# Substitutions in a nanobody against the spore protein SspI

The starting design was a 126-residue nanobody (VHH) modelled against small acid-soluble spore protein SspI from the Terrabacteria group. All structures and binding effects here came from computation, not experiment.

Target sequence: MDISIREHIINNFKEDSEESIYDAIDESVKNGEEVTLPGLGVFMSIIWENSNDEDKEKLVKCLKEAL

Starting nanobody: QVQLQESGGGLVQAGGSLRLSCAASGNVSIIKEMGWYRQAPGKERELVASITRDGSTNYADSVKGRFTISRDNAKNTVYLQMNSLKPEDTAVYYCAAPIPLAYDPYGMTLETVAYWGQGTQVTVSS

Co-folded model of the target and the binder:
């Protein structure tokens, strides 16, 4: 395996519009299959790495309330 | 919201060639890979070939050297050129595309596929 999961997912979406990315997330989540978890995890990691503390707190609050 | 439509199937004699096409429509931006599965009577669907948006390909061992998958990005269409056809290639051929954020280290698998075409029959007579 010569390409990481992260690199694979980034390459697939690097030229996508925000609308396209939104639709891909929505479709993958609605599908609900475990095979989507690596891609969703990469997206969450990228979002986390590029968010300030305020936005991170909002994400955690939303997640905690849904758990 | 993604539709896949196959064409190009038919009857051909062994040693002959066919070219299958699959056109994607609807929300095509979420399609990151496309491929072909086939199902012979009484058998499970099996991957034949797949191609990513950047042109990386994968083939089943049984078709390597005889089949070529290609992609026309402007038309959102993939093609399967099938040469040196054998009677054992007789099957319904299905176009397929995966869940947008699905991942498998071995490429497109039955578990990653979300969208299927209706299928096109390929019959190879001896």

Numbering runs sequentially along each chain rather than following an antibody scheme.

The nanobody sat on a mostly helical surface. From CDR1, N27 and S29 hydrogen-bonded to target D23 and S20, with I30 alongside. Binder K32 and, from CDR2, R53 formed salt bridges with target D16. CDR3 residues 99 to 103 ran across the target from N31 and E33 to I5 and H8, with binder T112 and Y115 also making contact.

Each variant was built on and compared with the baseline, the best design at that point.

## P100Y

Binder P100, in CDR3, lay against target A24 and E27. The P100Y change was predicted to hurt binding severely, and no reliable complex emerged. Tyrosine may have been too large for the space, or the loop may have needed proline's rigidity. The starting design remained the baseline.

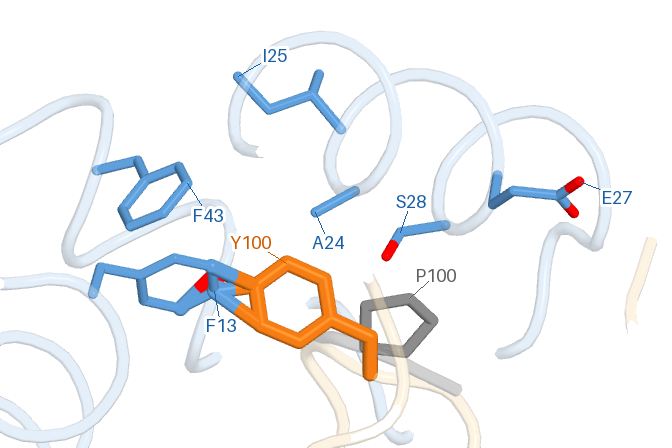
P100Y near target A24, E27 and S28, with the old side chain gray, the new one orange and target residues blue. Throughout, dashed lines are the polar contacts of just the one model drawn; only those that persist from model to model count as bonds in the text.

## S29E/I99F/T112Y

Binder S29 hydrogen-bonded to target S20. In CDR3, I99 touched target S28, N31, E33 and T36, and T112 touched V35. Predicted binding under these substitutions was roughly preserved, and the baseline stayed.

The glutamate gained hydrogen bonds to target S17, though it approached the similarly charged D16. The phenylalanine shifted toward target E27, G32 and V35, and the tyrosine still met V35. Binder L101 lost its backbone hydrogen bond to target S28. Gains and losses may have cancelled.

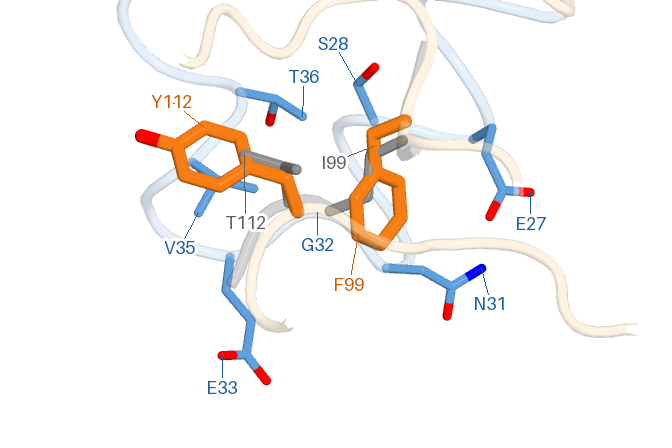
I99F and T112Y with target E27, N31, V35 and T36.

## P100I/L101E/Y103L

Binder P100 rested on target A24 and E27. L101 sat in a largely hydrophobic pocket formed by target I9, F13, I25, S28, G39, L40 and F43, with backbone hydrogen bonds to S28 and G39. Binder Y103 touched target I5, H8 and P38 and made a backbone hydrogen bond with V35.

Predicted affinity was badly compromised, with no credible binding geometry, so nothing was kept. Burying a carboxylate in that pocket would be costly, making L101E a natural suspect, but the other substitutions could also have contributed.

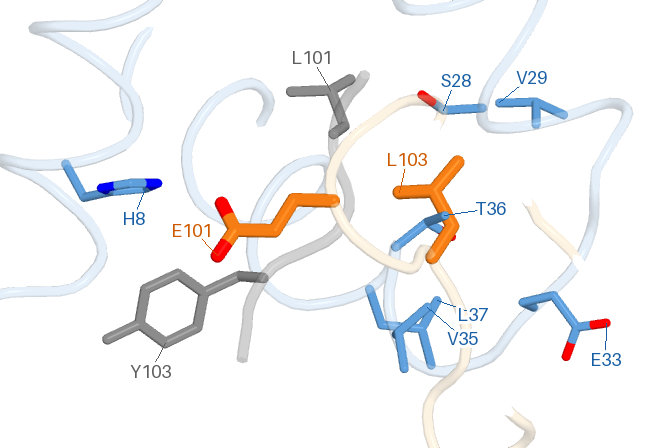
L101E and Y103L laid onto the earlier design's pose, near target H8, S28, V35 and T36.

## N27K/S29E/Y106S

Binder N27 and S29 hydrogen-bonded to target D23 and S20, while Y106 in CDR3 had no persistent target contact. With these substitutions applied, predicted binding was enhanced, and this variant became the baseline.

Binder K27 formed a salt bridge with target D23, a good charge match on this acidic helix. Binder E29 lay against target D16 and S20 and hydrogen-bonded to both the side chain and backbone of S17, which may have outweighed repulsion from D16. The new serine made no lasting contact. The CDR1 contacts offered a plausible explanation, although no substitution was isolated.

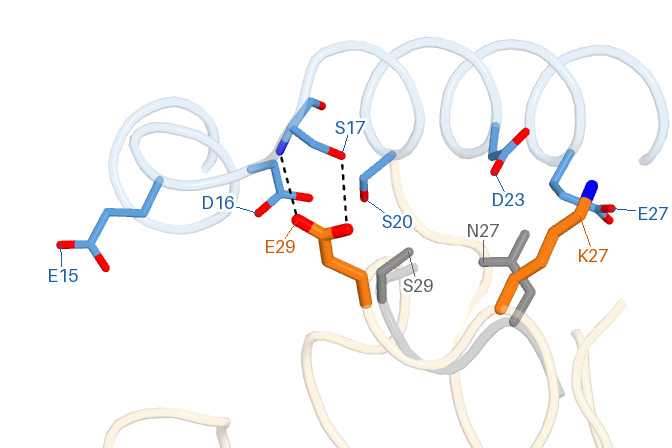
N27K and S29E with target D16, S17, S20 and D23.

## Y115H

Binder Y115, at the end of CDR3, hydrogen-bonded to target E27. According to the prediction, the Y115H variant bound better than the baseline, which it replaced.

Histidine kept the hydrogen bond and also rested against target E27. The smaller polar ring may have fitted beside the carboxylate more comfortably. Since nothing else was substituted, the gain belonged to this position.

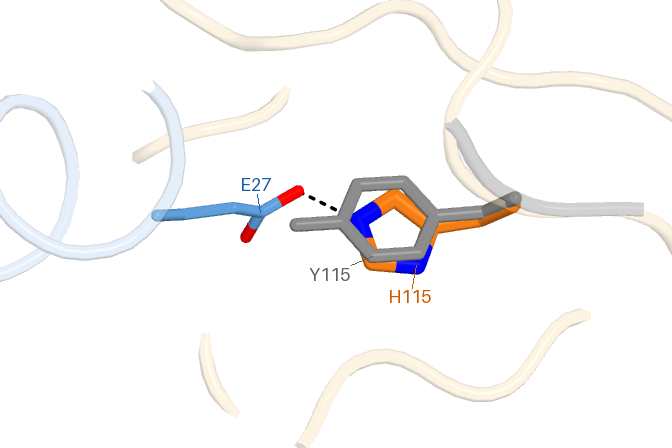
Y115H beside target E27.

## K27N/E29S/I99L

This variant restored the original CDR1 residues, whose replacements had engaged target D23 and S17, and changed binder I99 beside target S28, N31, E33 and T36. The predicted binding outlook was negative, and the baseline held.

The salt bridge to target D23 reverted to a hydrogen bond, and the bonds to S17 disappeared. The leucine touched target E27 in place of S28, and binder L101 lost its backbone bond with target G39. The result was consistent with K27 and E29 being useful, though I99L confounded the comparison.

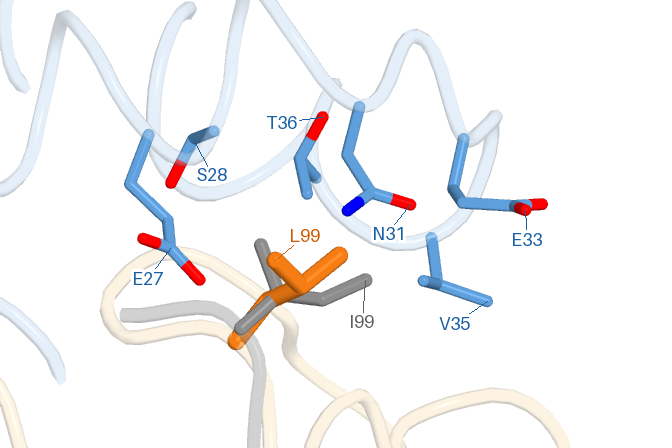
I99L with target E27, S28, N31, E33 and T36.

## T112Y

Binder T112 touched target V35. On its own, the T112Y change was predicted to hurt binding greatly and was discarded.

Tyrosine still reached V35, but binder L101 lost its backbone bond with target G39, and binder Y103 lost contact with target P38. The bulky ring may have displaced CDR3. The same substitution had appeared in the roughly neutral S29E/I99F/T112Y variant, so its cost apparently depended on, or was masked by, other residues.

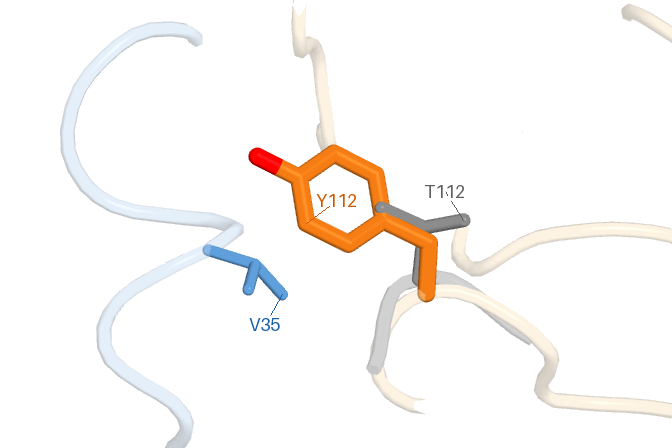
T112Y beside target V35.

## E29K/Y103F/E111D

Binder E29 hydrogen-bonded to target S17, Y103 lay against target I5, H8 and P38, and E111 in CDR3 only grazed target E33 and V35. Predicted binding under this combination was impaired, leaving the baseline unchanged.

The phenylalanine kept the tyrosine's contacts and added target I3, while the aspartate remained marginal. The lysine lost the bonds to target S17 and formed no salt bridge with D16. Those lost hydrogen bonds were the likeliest cause, suggesting that an opposite charge nearby was not enough.

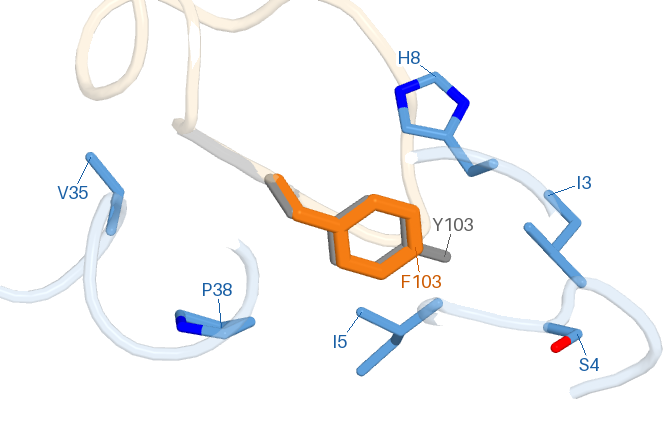
Y103F with target I3, I5, H8 and P38.

## E29R/L101M/E111N

Binder E29 engaged target S17, L101 filled the hydrophobic pocket, and E111 sat at the fringe near target V35. Predicted affinity was heavily compromised, and the variant was dropped.

No dependable complex was obtained, so there were no new contacts to inspect. Altering the CDR1 hydrogen bonds and the pocket residue together may have disturbed both ends of the interface.

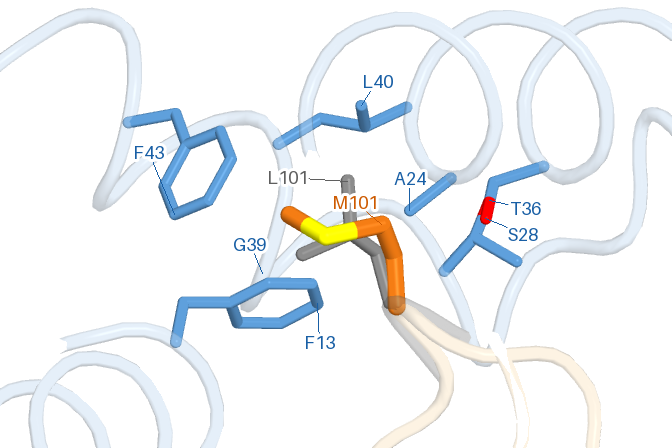
L101M among target F13, S28, L40 and F43.

## I30M/P98A/A114G

Binder I30 touched target S20, D23 and A24. In CDR3, P98 had no sustained contact and A114 brushed target E27 and N31. With these substitutions applied, binding was expected to be stronger, and the variant became the baseline.

Binder M30 made a backbone hydrogen bond to target S20 and stretched along D23, A24 and E27. Its flexible side chain may have followed the helix better. The other substitutions added no contacts but could have relaxed CDR3, so the credit remained unassigned. Binder L101 lost its backbone bond with target G39, which suggested that this bond was dispensable.

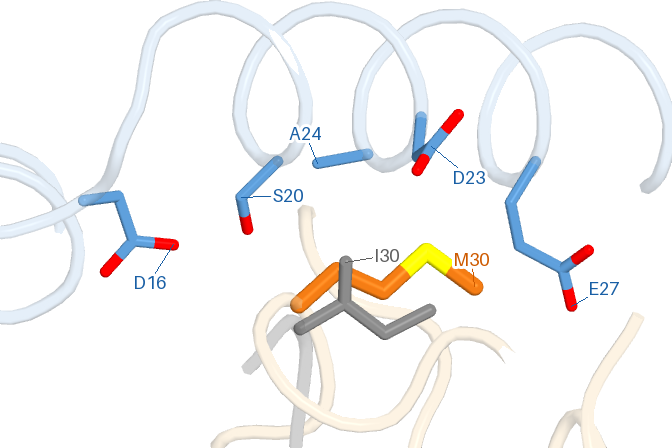
I30M with target S20, D23, A24 and E27.

## K27E/I99K/L101I

Binder K27 paired with target D23, I99 lay by target N31, E33 and T36, and L101 occupied the pocket. According to the prediction, this variant bound far worse than the baseline, which was retained.

The complex could not be modelled with confidence. Possible causes included an acid facing target D23, a charge replacing the nonpolar contact at binder position 99, and branching close to the backbone in the pocket.

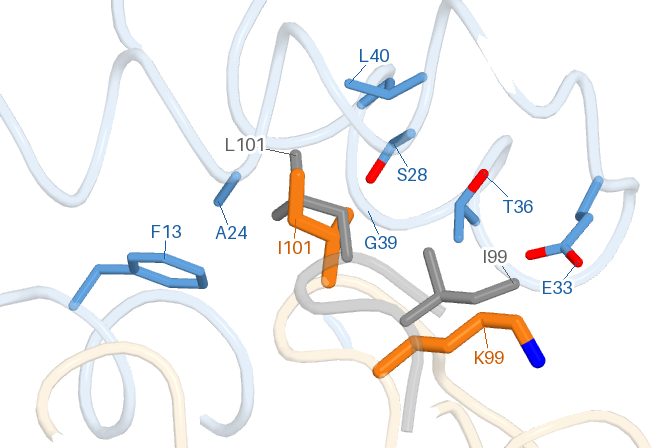
I99K and L101I near target F13, S28, E33, T36 and L40.

## L101M

Binder L101 contacted the pocket lining, including target I9, F13, I25, L40 and F43. The predicted outlook for L101M alone was negative, and leucine stayed.

Methionine kept the backbone hydrogen bond to target S28 and most of the pocket contacts, but lost I9 and I25. An unbranched chain apparently filled the space less completely than leucine's forked tip.

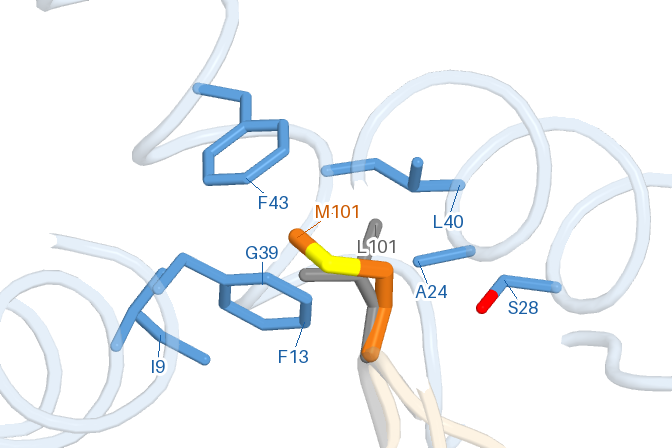
L101M with target I9, F13, S28, L40 and F43.

## L101V

Binder L101 reached target I9 and I25 and hydrogen-bonded to S28 through its backbone. The L101V change was predicted to hurt binding sharply and was not kept.

Valine lost all of those interactions, although it touched the remaining pocket residues and target T36. Binder E29 also lost contact with target D16. The shorter, beta-branched side chain probably left the pocket underfilled and shifted the backbone.

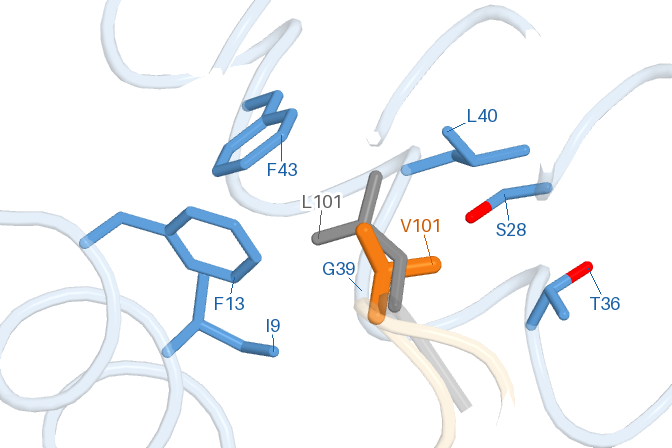
L101V with target I9, F13, S28, T36 and F43.

## T112I

Binder T112 rested against target V35. Predicted binding under T112I was greatly impaired, so threonine remained.

Isoleucine still touched V35, and the only loss was binder H115 resting on target E27. The contacts did not explain so large a drop. Together with T112Y, it hinted that a small polar residue suited this position, at least with the surrounding residues unchanged.

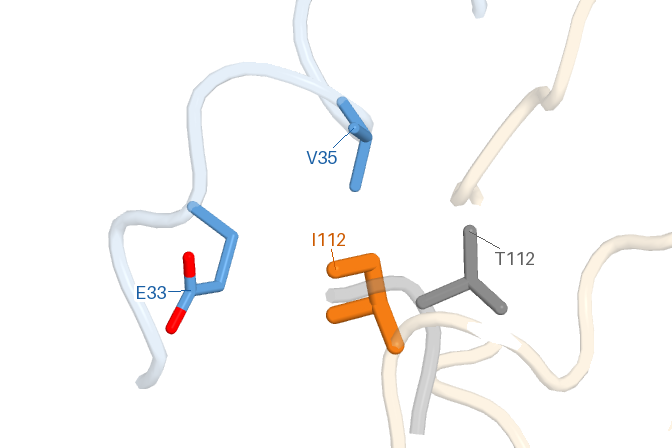
T112I near target E33 and V35.

## E29I/Y103R/E111D

Binder E29 hydrogen-bonded to target S17, Y103 touched target I5 and H8, and E111 skimmed target E33 and V35. Predicted affinity was severely compromised, and the baseline stood.

The isoleucine touched only target S20, and the aspartate stayed peripheral. The arginine kept the backbone bond with target V35 and added a hydrogen bond to H8. Elsewhere, binder M30 lost its bond to target S20, and binder I99 and H115 also lost contacts. The loosening could have come from removing the S17 bonds, placing a charge beside target I5, or both.

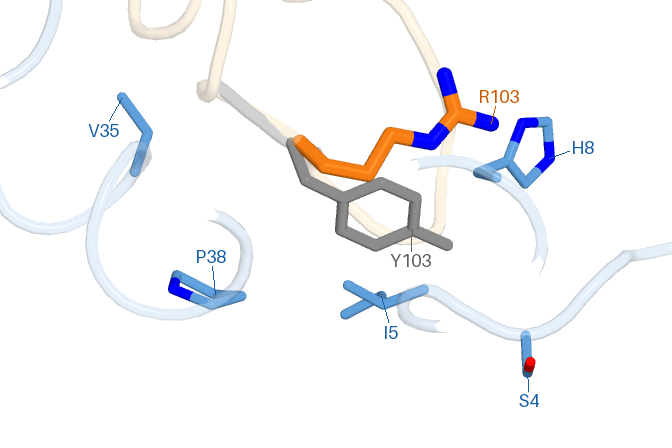
Y103R with target I5, H8 and V35.

## L101V/A102L/E111L

Binder L101 filled the pocket, A102 touched target V35, and E111 made glancing contact with target E33 and V35. With these substitutions applied, predicted binding was drastically reduced, and no trustworthy complex resulted.

L101V had already been very costly alone and may have been sufficient here. The effects of the two new leucines could not be separated from it, and the baseline was kept.

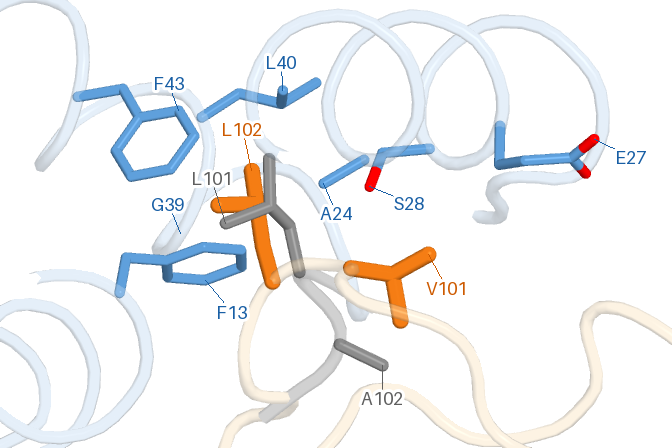
L101V and A102L near target F13, S28, L40 and F43.

## The resulting design

The best design overall carried N27K/S29E/I30M/P98A/Y106S/A114G/Y115H. It was predicted to bind far better than the start, with a moderately confident interface.

Final sequence: QVQLQESGGGLVQAGGSLRLSCAASGKVEMIKEMGWYRQAPGKERELVASITRDGSTNYADSVKGRFTISRDNAKNTVYLQMNSLKPEDTAVYYCAAAIPLAYDPSGMTLETVGHWGQGTQVTVSS

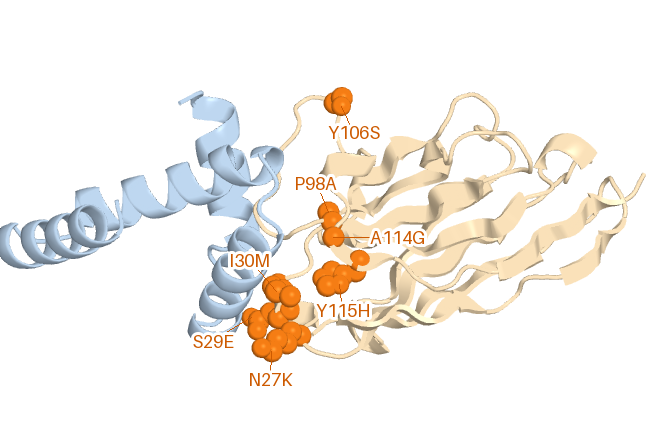
The whole final complex, with the target pale blue, the binder pale orange and side chains that differ from the start as orange spheres.

## What SspI wants from a binder

The predictions favored leucine at binder position 101, filling the pocket of target I9, F13, I25, L40 and F43. Around it, they favored keeping binder I99, P100, A102, Y103 and T112, although only positions 100 and 112 were varied alone.

On the polar side, they favored lysine at binder position 27 facing target D23, glutamate at 29 hydrogen-bonding to target S17, and methionine at 30 along the helix, all adopted in combinations. Histidine at 115 beside target E27 improved predicted binding by itself. Binder K32 and R53 paired with target D16 in both the starting and final designs but were never varied.

The predictions argued against shortening or unbranching the pocket leucine, putting tyrosine at 100, or enlarging 112. More tentatively, they disfavored giving up the hydrogen bonds to target S17 for a positive or hydrophobic side chain at binder position 29.